# Changing a minibinder against a winged helix protein

The target is a winged helix DNA-binding domain-containing protein from Bacillota.

Target sequence: MAERSNKQPEIDKIIHERTRLLILSYLAAGEVSRVSFTELKEKLELTAGNLSVHLRNLEDAGYVKISKRIVGRKPATSVIITTEGMTALNKYLAEMERLINQVKSSGDTEGGV

Starting binder sequence: DIGIRMLKRMKRIVASFKALAPKSPEAAEFYESFKDLAKVFAARLQARLSGNFGGDFDEEELEALLEEEAQ

Structure prediction before any mutation:
């Protein structure tokens, strides 16, 4: 049976990366709260360069908004998850759960009662 | 609450990967990754629901909050 033609994995490759999944999930748990770049870096134990790359990927996908402001004389960067990002994260988790359940069902049905 | 539903799903995913981990090295890796994910999400969710953003994470307090929401 040929399965490669119509259904592609629905797993979001932007979200299916350990660091980006952590960033989105951290933001999603706060919902309406803006999170500073510094807080994300500290809480997720990332380097500034690594965090910047992942946030850019998430922003390019439309999953976060990045705001840059000058507070006093210093730049301040904050991040918030978008509605699109929240929807995509929920979909990613649902697809992961569906995939796991398919694997469990296949492994459990080996010809017995 | 969207956050509570997401946490419940994450916990189901963690439990499923834990059950599969003895059978599959890939499942064991996902178990560890999603376990870390659920902890990060739960800690922030607890801070939001309790209004205590500066407090330490308390898993027992979180479970009590989740049970109240289920009622």
């Amino acid at each position: 049976m040929a399965e490669r033609s119509n259904k592609q994995p629905e797993i979001d490759k932007i979200i299916h990366e350990r660091t980006r999944l952590l960033i989105l999930s951290y933001l999603a748990a706060g919902e309406v709260s803006r999170v500073s770049f510094t807080e994300l870096k500290e809480k997720l134990e990332l380097t500034a360069g690594n965090l910047s790359v992942h946030l850019r990927n998430l922003e390019d996908a439309g999953y976060v908004k990045i705001s840059k402001r000058i507070v006093g004389r210093k730049p301040a960067t904050s991040v918030i998850i978008t509605t699109e990002g929240m929807t995509a994260l929920n979909k990613y988790l649902a697809e992961m759960e569906r995939l796991i359940n398919q694997v469990k069902s296949s492994g459990d049905t080996e010809g017995g009662v | 609450d969207i956050g509570i539903r997401m946490l419940k799903r994450m916990k189901r995913i963690v439990a499923s990967f834990k059950a599969l981990a003895p059978k599959s090295p890939e499942a064991a890796e996902f178990y560890e990754s999603f376990k870390d994910l659920a902890k990060v999400f739960a800690a922030r969710l607890q801070a939001r629901l309790s209004g205590n953003f500066g407090g330490d994470f308390d898993e027992e307090e979180l479970e009590a909050l989740l049970e109240e929401e289920a009622q």

All structures and binding changes described here are computer predictions, not laboratory measurements.

Round 1. What does F30L/F41R, in the binder's second helix, do? Result: Computed binding goes down, and the starting sequence remains the working design. F41 lies against the target's S25, A28 and A29, whereas arginine finds no lasting partner. Leucine at 30 only grazes the target's H16, where phenylalanine made firm contact. A charged chain probably suits the small residues under F41 poorly, though either change could be responsible.

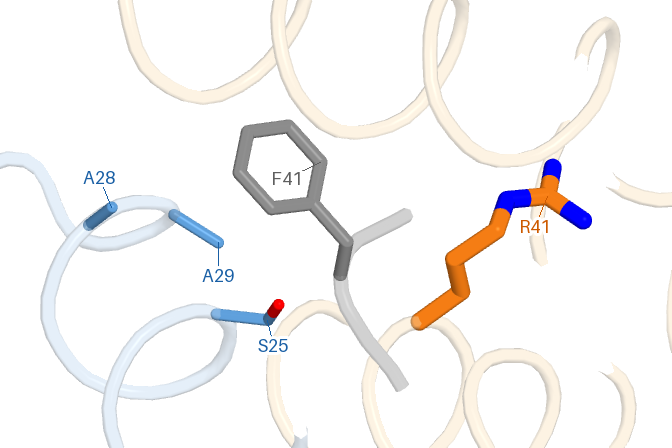
F41R beside the target's S25, A28 and A29, with the old side chain gray, the new one orange and target residues blue. Throughout, dashed lines are the polar contacts of just the one model drawn; the text counts only contacts that most of the models share.

Round 2. How does M6S/F34M, with one change in each of the first two helices, fare? Result: It scores far below the working design and is dropped. Serine hydrogen-bonds to the target's N90 but gives up methionine's contact with L89. At 34, a ring resting on the target's L21 and M96 becomes a chain that only brushes L21 and L93. One new hydrogen bond may be poor payment for the lost nonpolar contact.

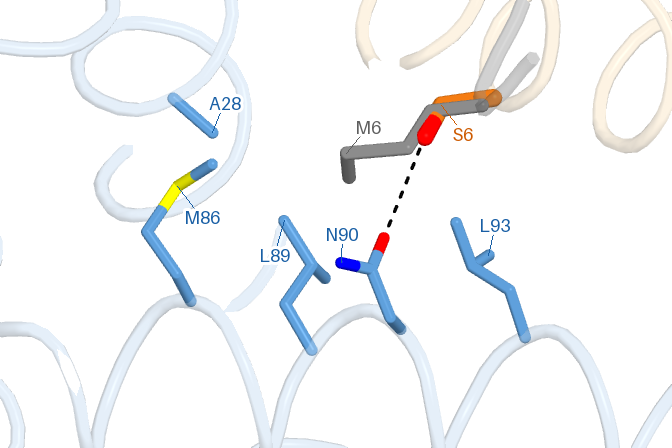
M6S with the target's A28, M86, L89, N90 and L93.

Round 3. What follows from L20F/L37Q, in the same two helices? Result: Predicted affinity decreases sharply, so neither change is kept. F20 retains the target's V103 but loses K104, while Q37 retains L21 and L22 but loses S25. Holding a polar amide against two leucines may be costly, though its effect cannot be separated from that of the bulkier ring at 20.

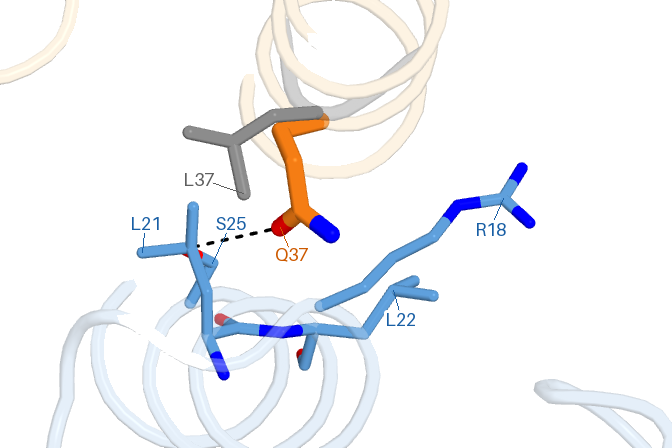
L37Q with the target's R18, L21, L22 and S25.

Round 4. Does D1N/I13E, at the binder's tip and in its first helix, alter the prediction? Result: Computed binding goes down a long way, and the pair is discarded. Asparagine removes a negative charge near the target's E31. Glutamate at 13 still reaches the target's L93, E97 and I100, but now sets an acid between hydrophobic residues and beside another acid. That mismatch is the likelier cause.

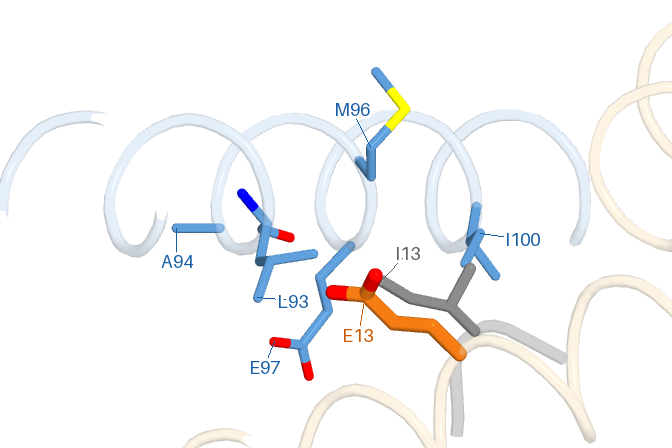
I13E with the target's L93, A94, M96, E97 and I100.

Round 5. What happens with I2R in the first helix and R44L/R48S in the second? Result: The variant scores below the working design, which stays. The original arginines form salt bridges, R44 with the target's E39 and R48 with E31, and both touch A29 and G30. Leucine keeps only the target's Y26, serine scarcely reaches A29, and the new R2 has no stable partner. The binder also shifts position, plausibly because it has lost these charge pairs.

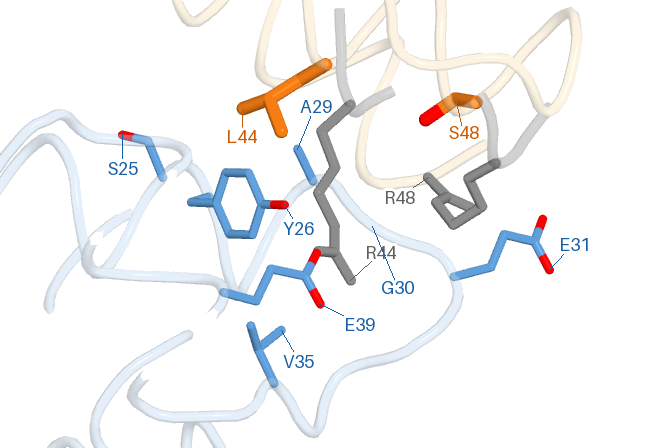
R44L/R48S with the target's S25, Y26, A29, G30, E31, V35 and E39.

Round 6. Where does I2L/L20F/R44E, spanning both helices, lead? Result: Predicted affinity decreases greatly, and all three are left behind. The binder cannot be placed reliably, so no new contacts can be read. Glutamate at 44 could repel the target's E39, formerly a salt-bridge partner, but L20F also appeared in the steep fall of round 3.

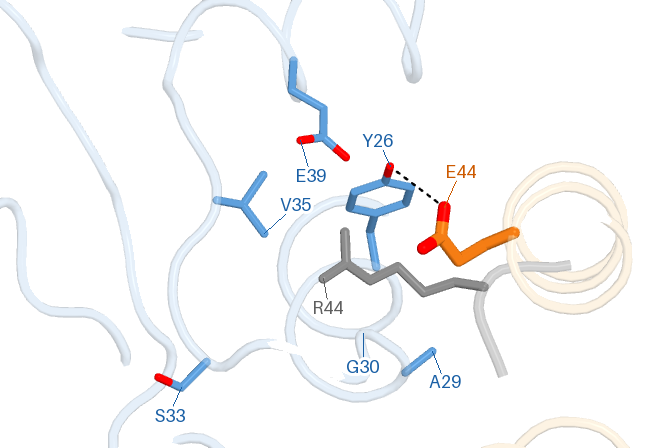
R44E with the target's Y26, A29, G30, S33, V35 and E39.

Round 7. How does G3E/R12K in the first helix, joined by F34M, compare? Result: Computed binding holds about level, and the working design is unchanged. E3 gains the target's A29 but approaches the like-charged E31. K12 loses arginine's salt bridge to the target's E97, and M34 trades L21 and M96 for L93. Since methionine at 34 is tolerated here, M6S becomes the stronger suspect in round 2.

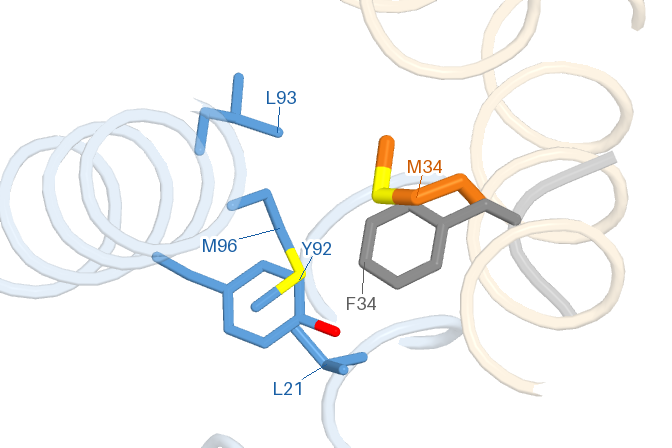
F34M with the target's L21, Y92, L93 and M96.

Round 8. What comes of replacing two arginines through R12N/R44Y? Result: Predicted affinity decreases, and both arginines stay. Tyrosine preserves contact with the target's Y26, A29 and G30 and hydrogen-bonds to the A29 backbone, but cannot form a salt bridge with E39. N12 loses the bridge to the target's E97. That second loss came without a net penalty in round 7, which hints that position 44 matters more.

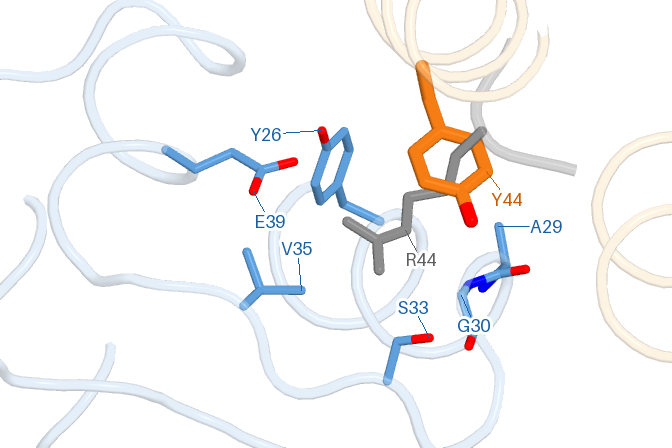
R44Y with the target's Y26, A29, G30, S33, V35 and E39.

Round 9. What is the effect of I13V/F41Y, one carbon fewer in the first helix and an added hydroxyl in the second? Result: The design scores far below the working one and is set aside. Valine no longer reaches the target's L93, and tyrosine loses S25 while keeping A28 and A29. Both sites may need a close fit, though the pair does not reveal which change costs more.

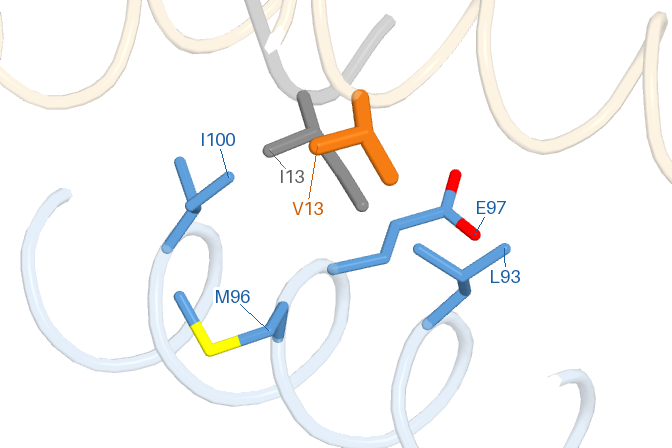
I13V with the target's L93, M96, E97 and I100.

Round 10. How do two tryptophans in the second helix, L37W/V40W, perform? Result: Computed binding goes down steeply, and neither is retained. W37 hydrogen-bonds to the target's S25 and reaches L93, but leaves L21. W40 exchanges the target's Y26 for K43. The large rings may keep this helix from seating well, despite their new contacts.

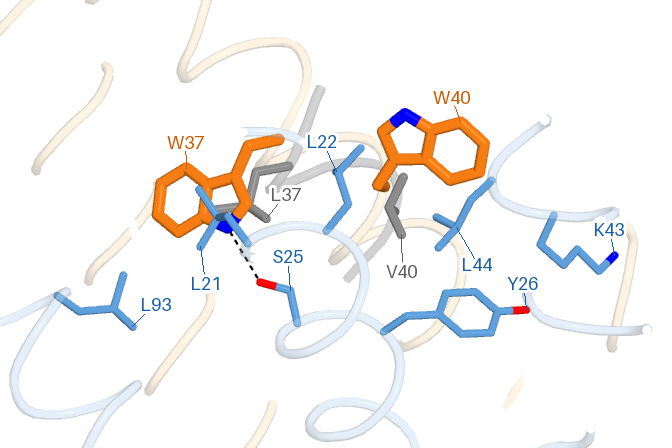
L37W/V40W with the target's L21, L22, S25, Y26, K43, L44 and L93.

Round 11. What about G3Y/R9L in the first helix together with L45W in the second? Result: Predicted affinity decreases heavily, so the working design stands. No trustworthy placement of the binder emerges. R9 had lain along the target's L93 and A94 and paired with E97, a charge interaction leucine cannot supply. The added bulk at 3 and 45, previously at most marginal to the interface, could also contribute.

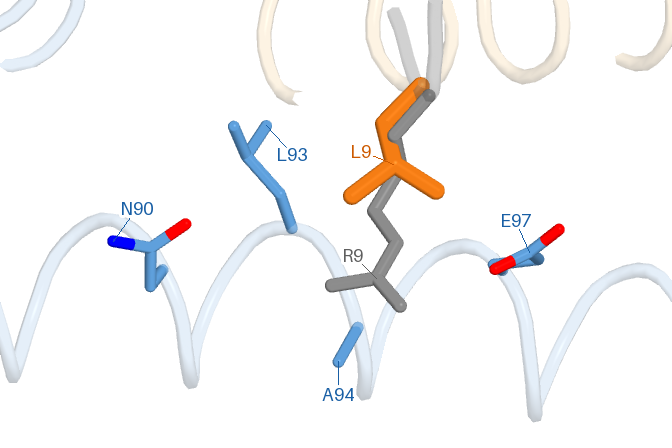
R9L with the target's N90, L93, A94 and E97.

Round 12. Does lengthening a side chain in each helix, with F17W/D36E, make a difference? Result: The variant scores about even with the working design and is not adopted. W17 adds the target's L99 to existing contacts with M96 and I100. E36 forms a salt bridge with the target's R18, which aspartate only skimmed, and touches L22. These added contacts do not explain the flat outcome.

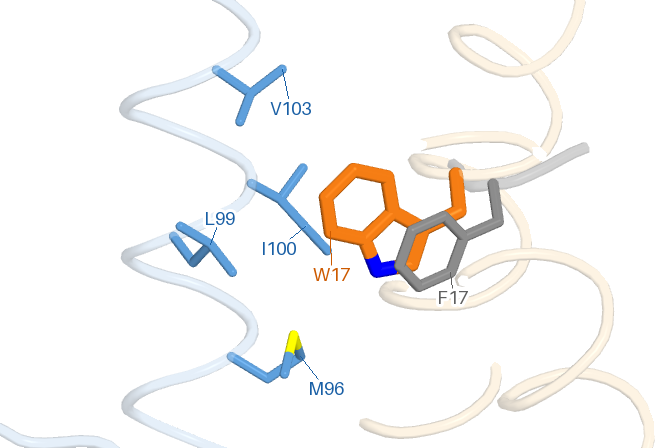
F17W with the target's M96, L99, I100 and V103.

Round 13. What does A27M/S33N/F34M, all in the second helix, bring? Result: Computed binding goes up, and this becomes the working design. Two positions without stable contacts now engage the target: M27 meets the hydrophobic V103, and N33 hydrogen-bonds to R18. M34 only lightly touches the target's Y92, L93 and M96, and the binder's R12 loses its bridge to E97. The new contacts at 27 and 33 plausibly drive the gain, but neither is tested alone.

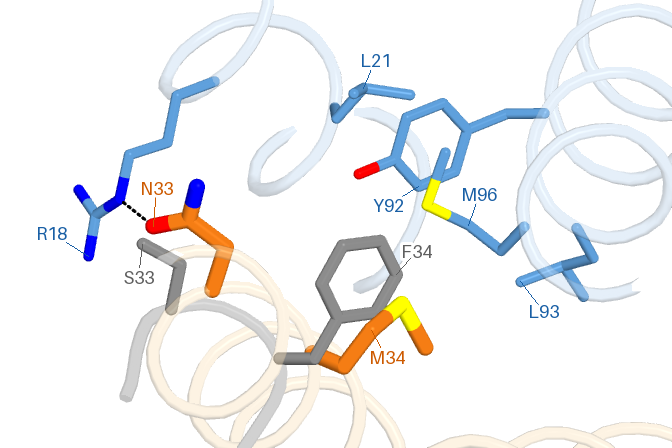
S33N/F34M with the target's R18, L21, Y92, L93 and M96.

Round 14. What happens when F30N/L37A shrinks two side chains in that helix? Result: Predicted affinity increases, and both changes are carried forward. In the working design, F30 rests on the target's M96 and L99, and L37 meets L21, L22, S25 and Y92. Afterward, N30 just grazes the target's H16 and L99, and A37 keeps only L21. Contacts alone do not explain the gain. Less bulk may let the helix settle better, which would fit the falls with glutamine and tryptophan at 37.

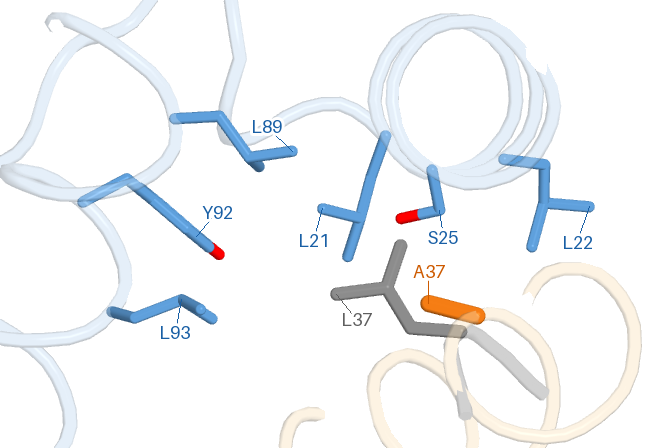
L37A with the target's L21, L22, S25, L89, Y92 and L93.

Round 15. How does A47D/D56E, in the second helix and the loop after it, turn out? Result: It scores above the working design and replaces it. Neither position holds a lasting contact with the target before or after, so the interface offers no explanation. An effect on the binder's own fold or charge is possible.

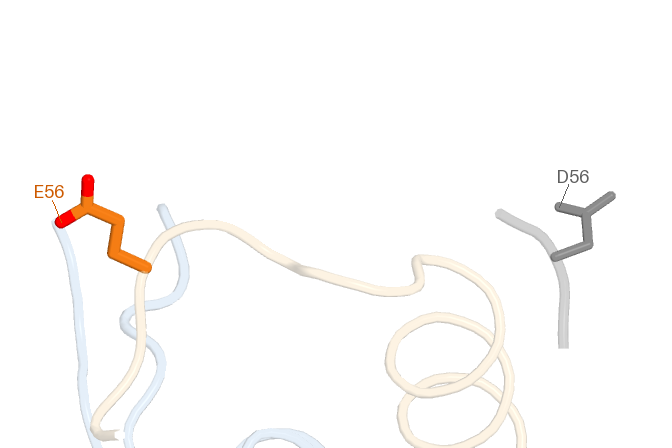
D56E, with the old binder overlaid on the new pose and no target residue near enough to draw.

Round 16. What does G3E/E61K, in the first and third helices, do to this design? Result: Computed binding goes down, and the pair is not kept. As in round 7, E3 touches the target's A29 and sits near the acidic E31, while position 61 stays off the interface. Repulsion may contribute, but G3E was in a level variant earlier, so E61K could matter too.

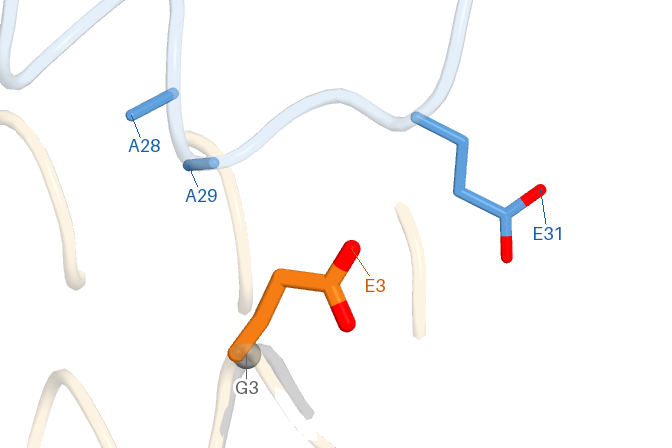
G3E with the target's A28, A29 and E31.

The best design is that of round 15, carrying A27M/F30N/S33N/F34M/L37A/A47D/D56E. Its predicted affinity is far above that of the start, and its interface is modelled with confidence.

Final binder sequence: DIGIRMLKRMKRIVASFKALAPKSPEMAENYENMKDAAKVFAARLQDRLSGNFGGEFDEEELEALLEEEAQ

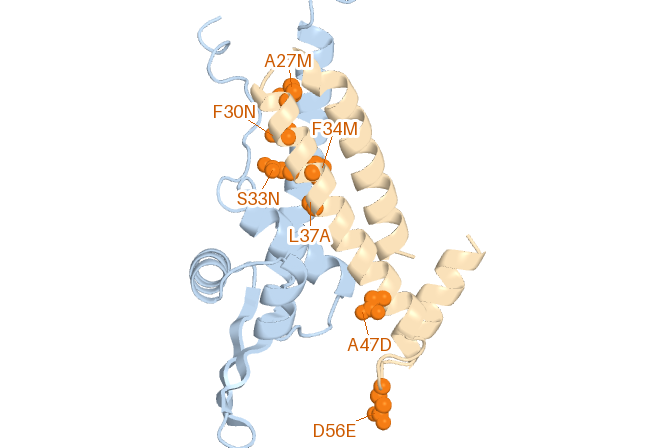
The whole final complex, with the target pale blue, the binder pale orange and side chains that differ from the start as orange spheres.

The predictions favor a binder that covers the target's hydrophobic L93, M96, L99, I100 and V103 with nonpolar side chains, here M6, M10, I13, F17, L20, M27 and M34. Along the target's stretch from L21 to A29, they favor a small residue at binder position 37, valine at 40 and phenylalanine at 41. Polar partners complete the modelled interface: binder R9 pairs with target E97, R48 with E31, and N33 and D36 with R18. Arginine is also preferred at binder position 44, lying against the target's Y26, A29 and G30, although its bridge to E39 is absent from the final model.

Because changes always came in groups, the cautions are inferences. The predictions disfavor acids facing the target's E97 or E39, serine at binder position 6, phenylalanine at 20, a shorter chain at 13, polar replacements at 41, and tryptophans at 37 and 40. Extra contacts alone do not reliably raise predicted affinity against this target.